A protein surface made of strands, loops and a short helical stretch poses a mixed chemical problem. A binder must cover greasy side chains while compensating the polar groups it strips of water. Our target is such a case: a ChsH2 C-terminal OB-fold domain-containing protein from Pseudomonadota.

Target sequence: MHHGPEQQWRDGLAQGRFLLQRDPETGLCRFPPRVTRDGTIDWVEAAGTGTVYSVTVVRQRPPEADYNVVLVDLDEGPRVMSRVDGVAPDAVTIGMRVRMTIGAIDGSPAALFLPESHAG

The binder is a 124-residue nanobody, starting as: QVQLQESGGGLVQAGGSLRLSCTTSGRTSSIILLSWFRQAPGEEREFVGAILRKGGSAYYADSVKGRFTISRDNAKNTFYLQMNSLKTEDTAVYYCAAHAAIPGYGPLGFDEYWGQGTQVTVSS

Folding the sequences together gives this model.
Amino acid sequence: MHHGPEQQWRDGLAQGRFLLQRDPETGLCRFPPRVTRDGTIDWVEAAGTGTVYSVTVVRQRPPEADYNVVLVDLDEGPRVMSRVDGVAPDAVTIGMRVRMTIGAIDGSPAALFLPESHAG
Amino acid sequence: QVQLQESGGGLVQAGGSLRLSCTTSGRTSSIILLSWFRQAPGEEREFVGAILRKGGSAYYADSVKGRFTISRDNAKNTFYLQMNSLKTEDTAVYYCAAHAAIPGYGPLGFDEYWGQGTQVTVSS
């Protein structure tokens, strides 16, 4: 029995893999995935690296902390919405290189970004 | 399921001001983020700024900081780009884009909706 693309994607995330759908004709990647005529999907695991395309900062009343909202262009092409942890919300800039981190938050798999490591 | 309509473009002299509007309709409650972009002839589309539909401050590209302001009027489902101290290099087609959540993929997955664009021409 085929699970739909959403369940297949979610199963991948639970295993620490961020799956993209590759168009077999063009080689281009897509996220979110779409159903196909035969029910099969050409999955590709994202490397998790990308570039911040847009950013905004959510200011909150204390005691809640400020956070950022980013759009990230993955190196494979798809754009995703997330946030960058591990830095001050205001330190996130357009063009910043980031890497995905996949883990569990409140028992559920989650994908967020960290600044890409740099020598020096 | 979200429609966007830009308006307010036109011809303006350098140093002048212009206000663009982006009116949203349809399933507007699904919108998380609204962004302004621009594209000059022969150039790639350039981010101008963004604002959340609810909460938060606007964020701006360095090239427009201090001159452009994004605001919203929730009662009218309308977002604004106030452009002051315009320069000839601001000449472009300006687009608004809305990023609406797709259930089942958390915030990571979104549908992206674009307006048709409005021309801004800054003459010297």

Numbering runs sequentially along each chain, not by an antibody scheme. Every complex here is a computed model, so every outcome is a prediction rather than a measurement.

## Positions 32, 101 and 104

Binder Ile32 rests on target Met81, Ala101 has no steady contact, and Gly104 grazes target Glu6, Trp9 and Arg10. Is there any binding penalty from I32R, A101P and G104A together?

Prediction: None; it's a bonus, and this variant becomes the current lead. Arg32 meets target Val69, Pro101 brushes Met81, and Ala104 contacts Glu6 and hydrogen-bonds through its backbone to Arg10, although binder Ile102 leaves target Pro32. No single replacement can yet take the credit.

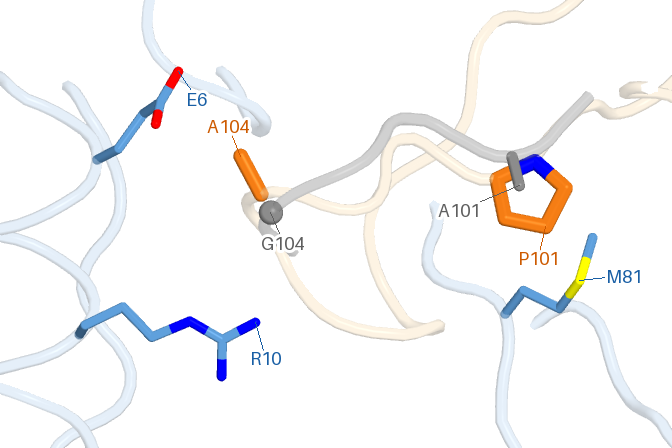
G104A and A101P near target Glu6, Arg10 and Met81, with old side chains gray, new ones orange and target residues blue. These views use one predicted model apiece and draw its polar contacts as dashes; the text goes by what most predictions agree on, which may be fewer bonds.

## Position 109

In CDR3, binder Gly109 hardly reaches target Phe31 and Pro32. Would G109A bind any differently from the current lead?

Prediction: Yes, more strongly, so we keep it. Ala109 settles against both rings, its methyl probably filling a small gap. Nearby, binder Tyr105 gains contacts while Ala104 loses its own.

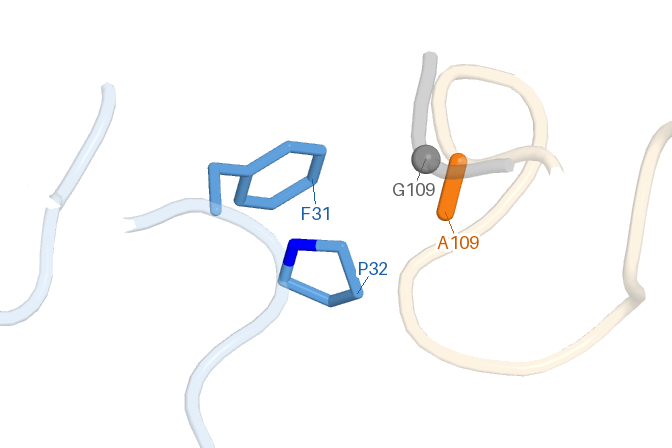
G109A beside target Phe31 and Pro32.

## Position 32

Binder Arg32, in CDR1, now lies against target Val69 and hydrogen-bonds to Tyr67. Does reverting it, R32I, raise binding?

Prediction: It doesn't; it lowers it sharply. Ile32 finds no steady partner, suggesting that arginine's reach and polar tip matter. Arg32 stays.

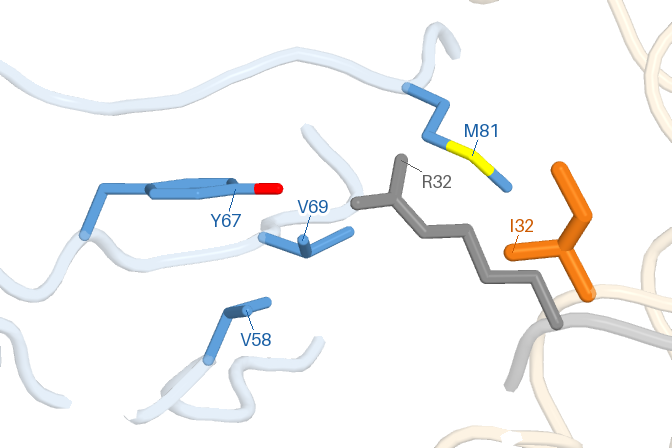
R32I with target Tyr67, Val69 and Met81.

## Positions 105 and 107

Binder Tyr105 nestles among target Pro5, Glu6, Trp9, Phe31, Pro32 and Pro33, while Pro107 skims target Met81. With Y105L and P107F, is binding increased, decreased or unchanged?

Prediction: Greatly decreased, and both are dropped. Leu105 loses Pro5, Pro33 and the hydrogen bonds to Glu6; Phe107 still only skims Met81. Leucine may fit this ring-lined pocket poorly, or losing proline may loosen the loop.

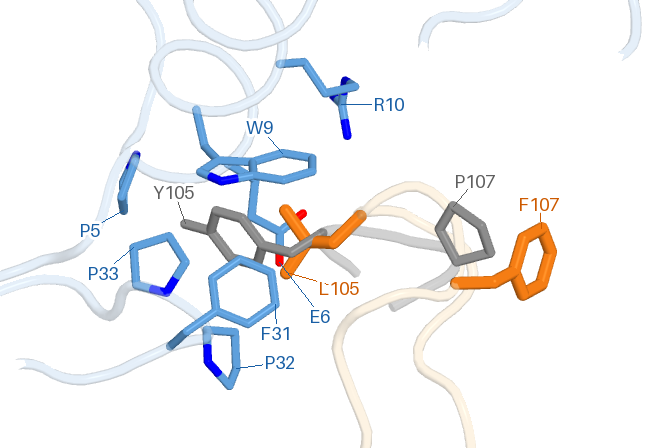
Y105L and P107F with target Pro5, Glu6, Trp9, Phe31 and Pro33.

## Positions 58 and 59

In CDR2, Ala58 grazes target Thr56, while Tyr59 covers target Val55, Thr56 and Ile94 and hydrogen-bonds to the Val92 backbone. Do A58M and Y59W cost us anything?

Prediction: Yes, some binding is lost, so the current lead stands. Met58 adds no contact. Trp59 touches target Val55, Val57, Asp90 and Val92 without that hydrogen bond, which may explain part of the loss.

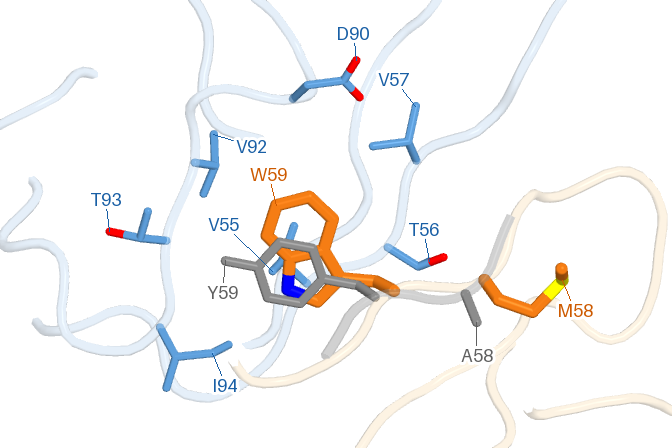
A58M and Y59W with target Val55, Thr56, Asp90 and Val92.

## Positions 33 and 51

Binder Leu33 sits on target Thr56 and Leu71, and Ile51 just reaches Thr56. Any binding penalty from L33Y with I51S?

Prediction: None; it's a large bonus, and both carry forward. Tyr33 spreads over target Ser54, Val55, Thr56, Val69, Leu71 and Met81, hydrogen-bonding to Ser54 and the Val55 backbone. Ser51 remains peripheral. A ring bearing a hydroxyl plausibly suits these partly polar strands, though neither replacement is tested alone.

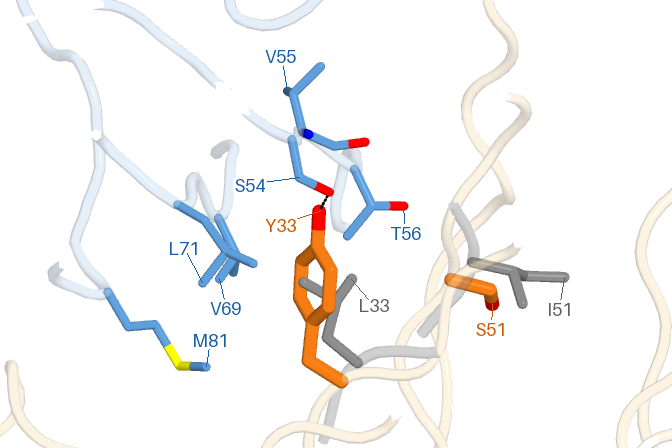
L33Y and I51S with target Ser54, Val55, Thr56 and Leu71.

## Positions 35, 57 and 107

Binder Ser35 lightly touches target Ser54, Ser57 brushes target Thr56, Val57 and Arg59, and Pro107 skims target Met81. Would S35G, S57I and P107A change binding?

Prediction: Yes, it is much weaker, and we discard them. No reliable bound arrangement emerges. Such faint original contacts don't explain the loss.

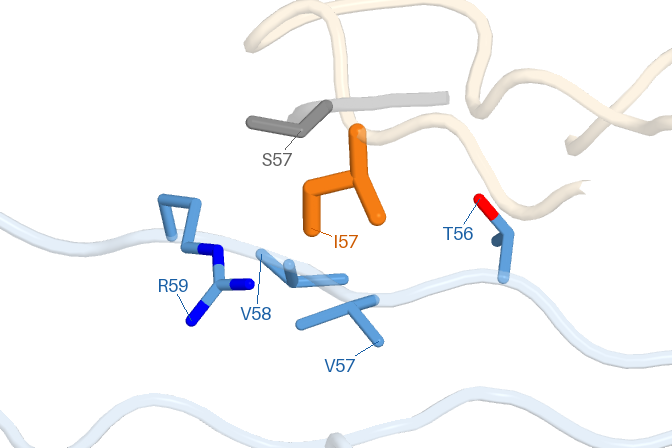
S57I laid onto the earlier design's pose, near target Thr56, Val57 and Arg59.

## Position 56

Binder Gly56 makes only glancing contact with target Val57, Val58 and Arg59. Does G56N raise binding?

Prediction: It does, and it joins the current lead. Asn56 lies against Arg59 and their backbones hydrogen-bond, probably securing CDR2 along the target strand.

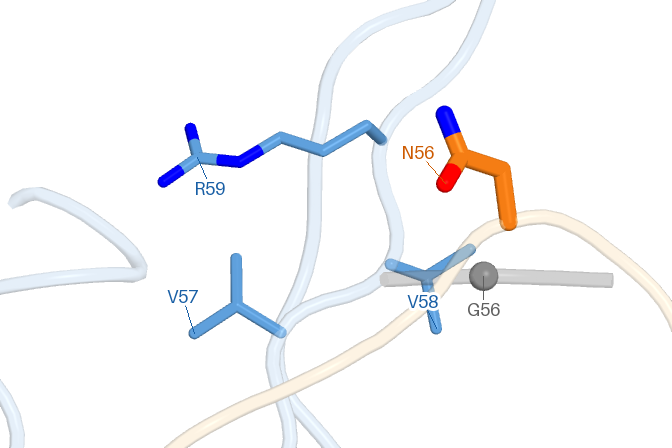
G56N beside target Val57, Val58 and Arg59.

## Position 59

Binder Tyr59 now contacts target Val55 and Thr56, still bonding to the Val92 backbone. How would you classify binding after Y59M: increased, decreased or unchanged?

Prediction: Decreased by a lot, so tyrosine stays. Met59 touches target Val55, Thr56 and Val57 but loses the hydrogen bond, and binder Tyr105 loses one to target Glu6. Greasy contact alone seems insufficient here.

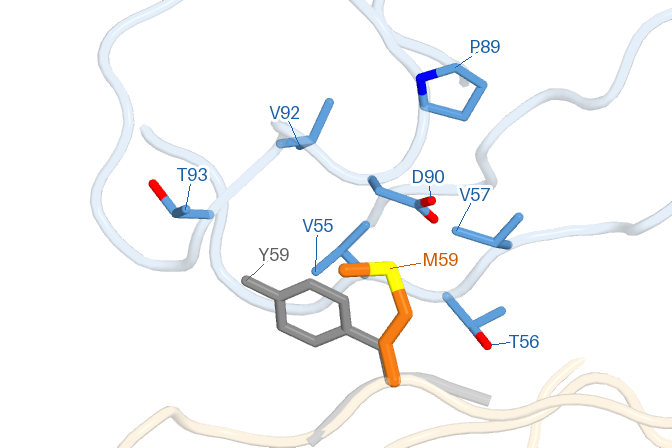
Y59M with target Val55, Thr56, Val57 and Val92.

## Positions 59, 106 and 110

Binder Tyr59 holds those same partners, Gly106 grazes target Trp9 and Arg10, and Phe110 covers target Leu71, Arg79, Val80 and Met81. Is there a cost to Y59W, G106L and F110L?

Prediction: Yes, a heavy one, and none is kept. The variant cannot be placed with confidence. A lost hydroxyl, a crowded loop or a lost ring could each contribute.

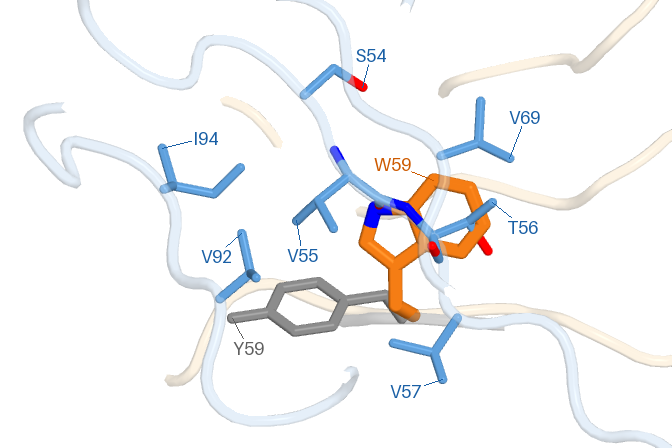
Y59W superimposed on the earlier design's pose, near target Val55, Thr56 and Val92.

## Positions 59 and 112

Binder Tyr59 bonds to target Val92, and Glu112 forms a salt bridge with target Arg79. Any penalty from Y59R plus E112D?

Prediction: Yes, a large penalty; the current lead stands. The modelled complex is uncertain. Arginine may suit the valine-rich patch poorly, and the shorter aspartate may fall short of Arg79.

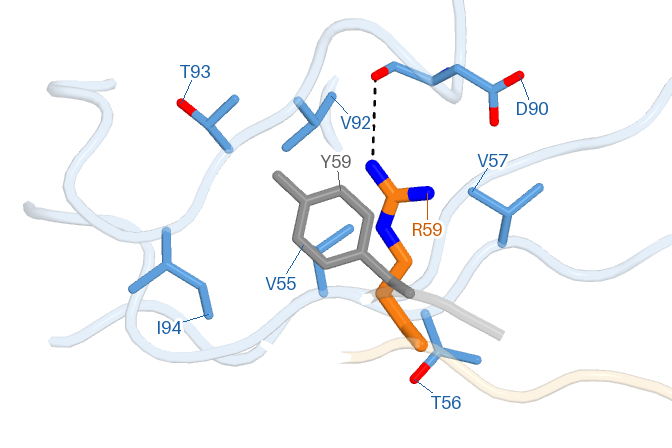
Y59R with target Val55, Thr56, Asp90 and Val92.

## Positions 33, 35 and 110

Binder Tyr33 and Phe110 share target Leu71 and Met81 among their partners, while Ser35 brushes target Ser54. Would Y33V, S35F and F110A leave the nanobody binding any differently?

Prediction: Yes, far more weakly, and we set them aside. No dependable complex results. Shrinking two aromatics probably removes much packing, though bulk at 35 may also hurt.

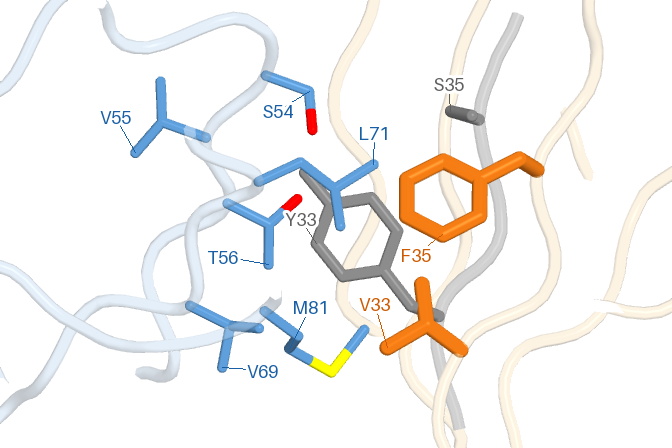
Y33V and S35F with target Ser54, Leu71 and Met81.

## Position 108

Binder Leu108 tucks against target Phe18, Phe31, Val80 and Ala111, and pairs backbones with Met81. Can L108P raise binding?

Prediction: It can't; it lowers it steeply, leaving no convincing placement. Proline lacks an amide hydrogen and leucine's reach, so it likely disrupts both pairing and packing. Leu108 stays.

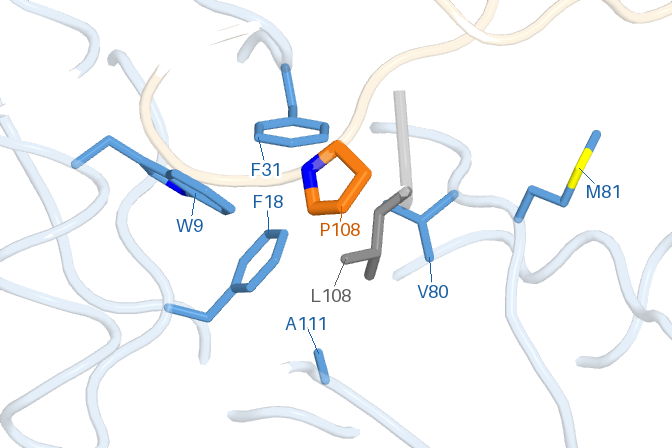
L108P laid onto the earlier design's pose, among target Phe18, Phe31, Val80 and Met81.

## Position 105

Binder Tyr105 occupies its ring-lined pocket and hydrogen-bonds to target Glu6. Does Y105F cost us anything?

Prediction: No real cost; binding holds, though without a gain the current lead keeps tyrosine. Phe105 retains every packing partner except target Pro5 but loses the hydrogen bonds, so the ring appears to matter more than the hydroxyl.

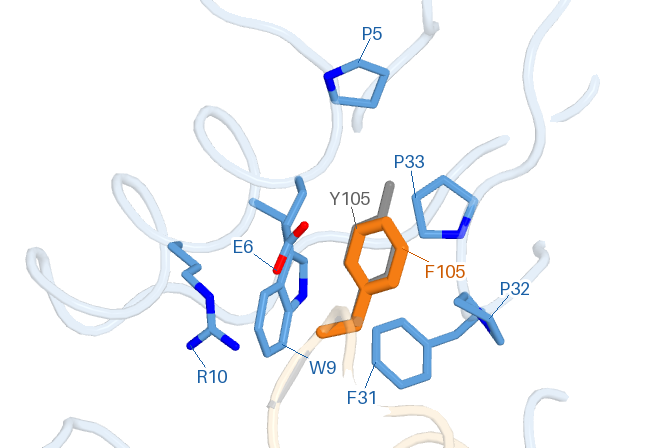
Y105F with target Glu6, Trp9, Phe31, Pro32 and Pro33.

## Position 112

Binder Glu112 pairs its negative charge with target Arg79. Does E112Y carry any penalty?

Prediction: Yes, a severe one, and glutamate stays. The model settles on no trustworthy arrangement, plausibly because neutral tyrosine cannot form the salt bridge.

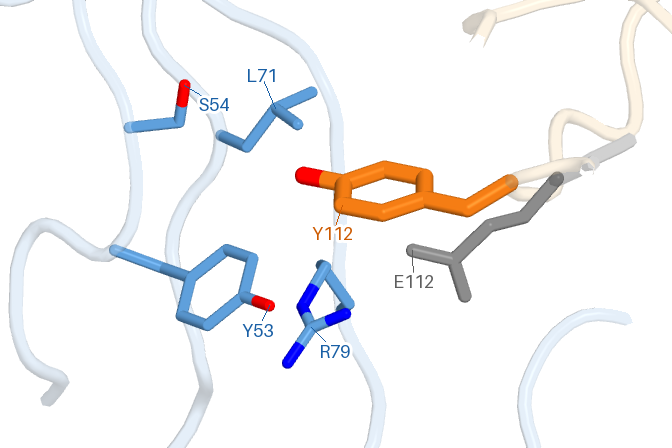
E112Y overlaid on the earlier design's pose, near target Tyr53 and Arg79.

## Position 51

Binder Ser51 scarcely meets target Thr56. Would S51F bind any differently from the current lead?

Prediction: Yes, much more weakly, so serine stays. Phe51 makes no steady target contact, binder Tyr33 loses packing against target Ser54 and Val55, and binder Ala50 loses its backbone hydrogen bond to Thr56. The bulky ring probably displaces its neighbours.

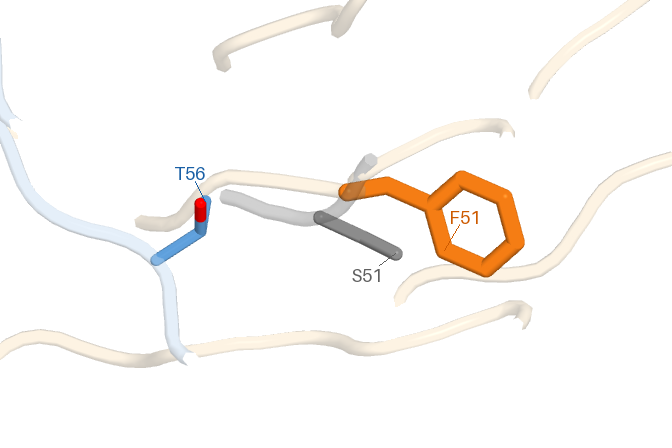
S51F near target Thr56.

## What the target favors

The best design carries I32R, L33Y, I51S, G56N, A101P, G104A and G109A. It is predicted to bind far better than the start, with a confidently modelled interface.

Final sequence: QVQLQESGGGLVQAGGSLRLSCTTSGRTSSIRYLSWFRQAPGEEREFVGASLRKGNSAYYADSVKGRFTISRDNAKNTFYLQMNSLKTEDTAVYYCAAHAPIPAYGPLAFDEYWGQGTQVTVSS

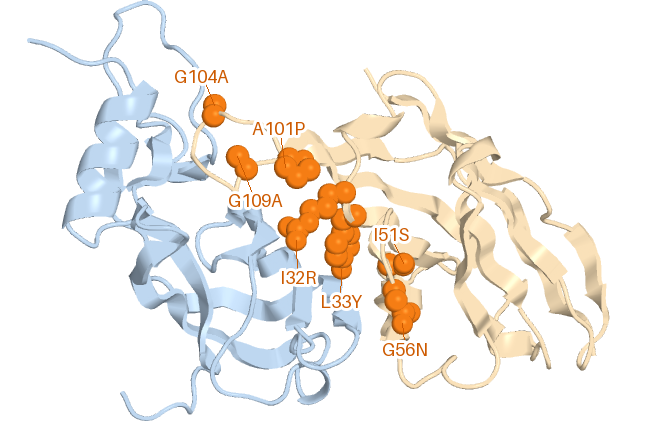
The whole final complex, with the target pale blue, the binder pale orange and side chains that differ from the start as orange spheres.

Along the target's strands, the predictions favor packing combined with hydrogen bonds: tyrosines at binder positions 33 and 59, a long arginine at 32, and backbone pairing through Asn56 and Ala58. Framework Phe37 and Phe47 add cover over target Tyr53, Ser54 and Ile94.

In CDR3, they favor an aromatic ring at 105, leucine at 108 and a small alanine at 109, all around target Phe31. Binder Phe110, never replaced alone, covers target Leu71 and Met81, and Glu112 supplies the charge opposite target Arg79.

The predictions argue against proline at binder position 108, a bulky ring at 51, isoleucine at 32, and giving up Tyr59 or Glu112. Even a residue that hardly meets the target may be shaping those that do.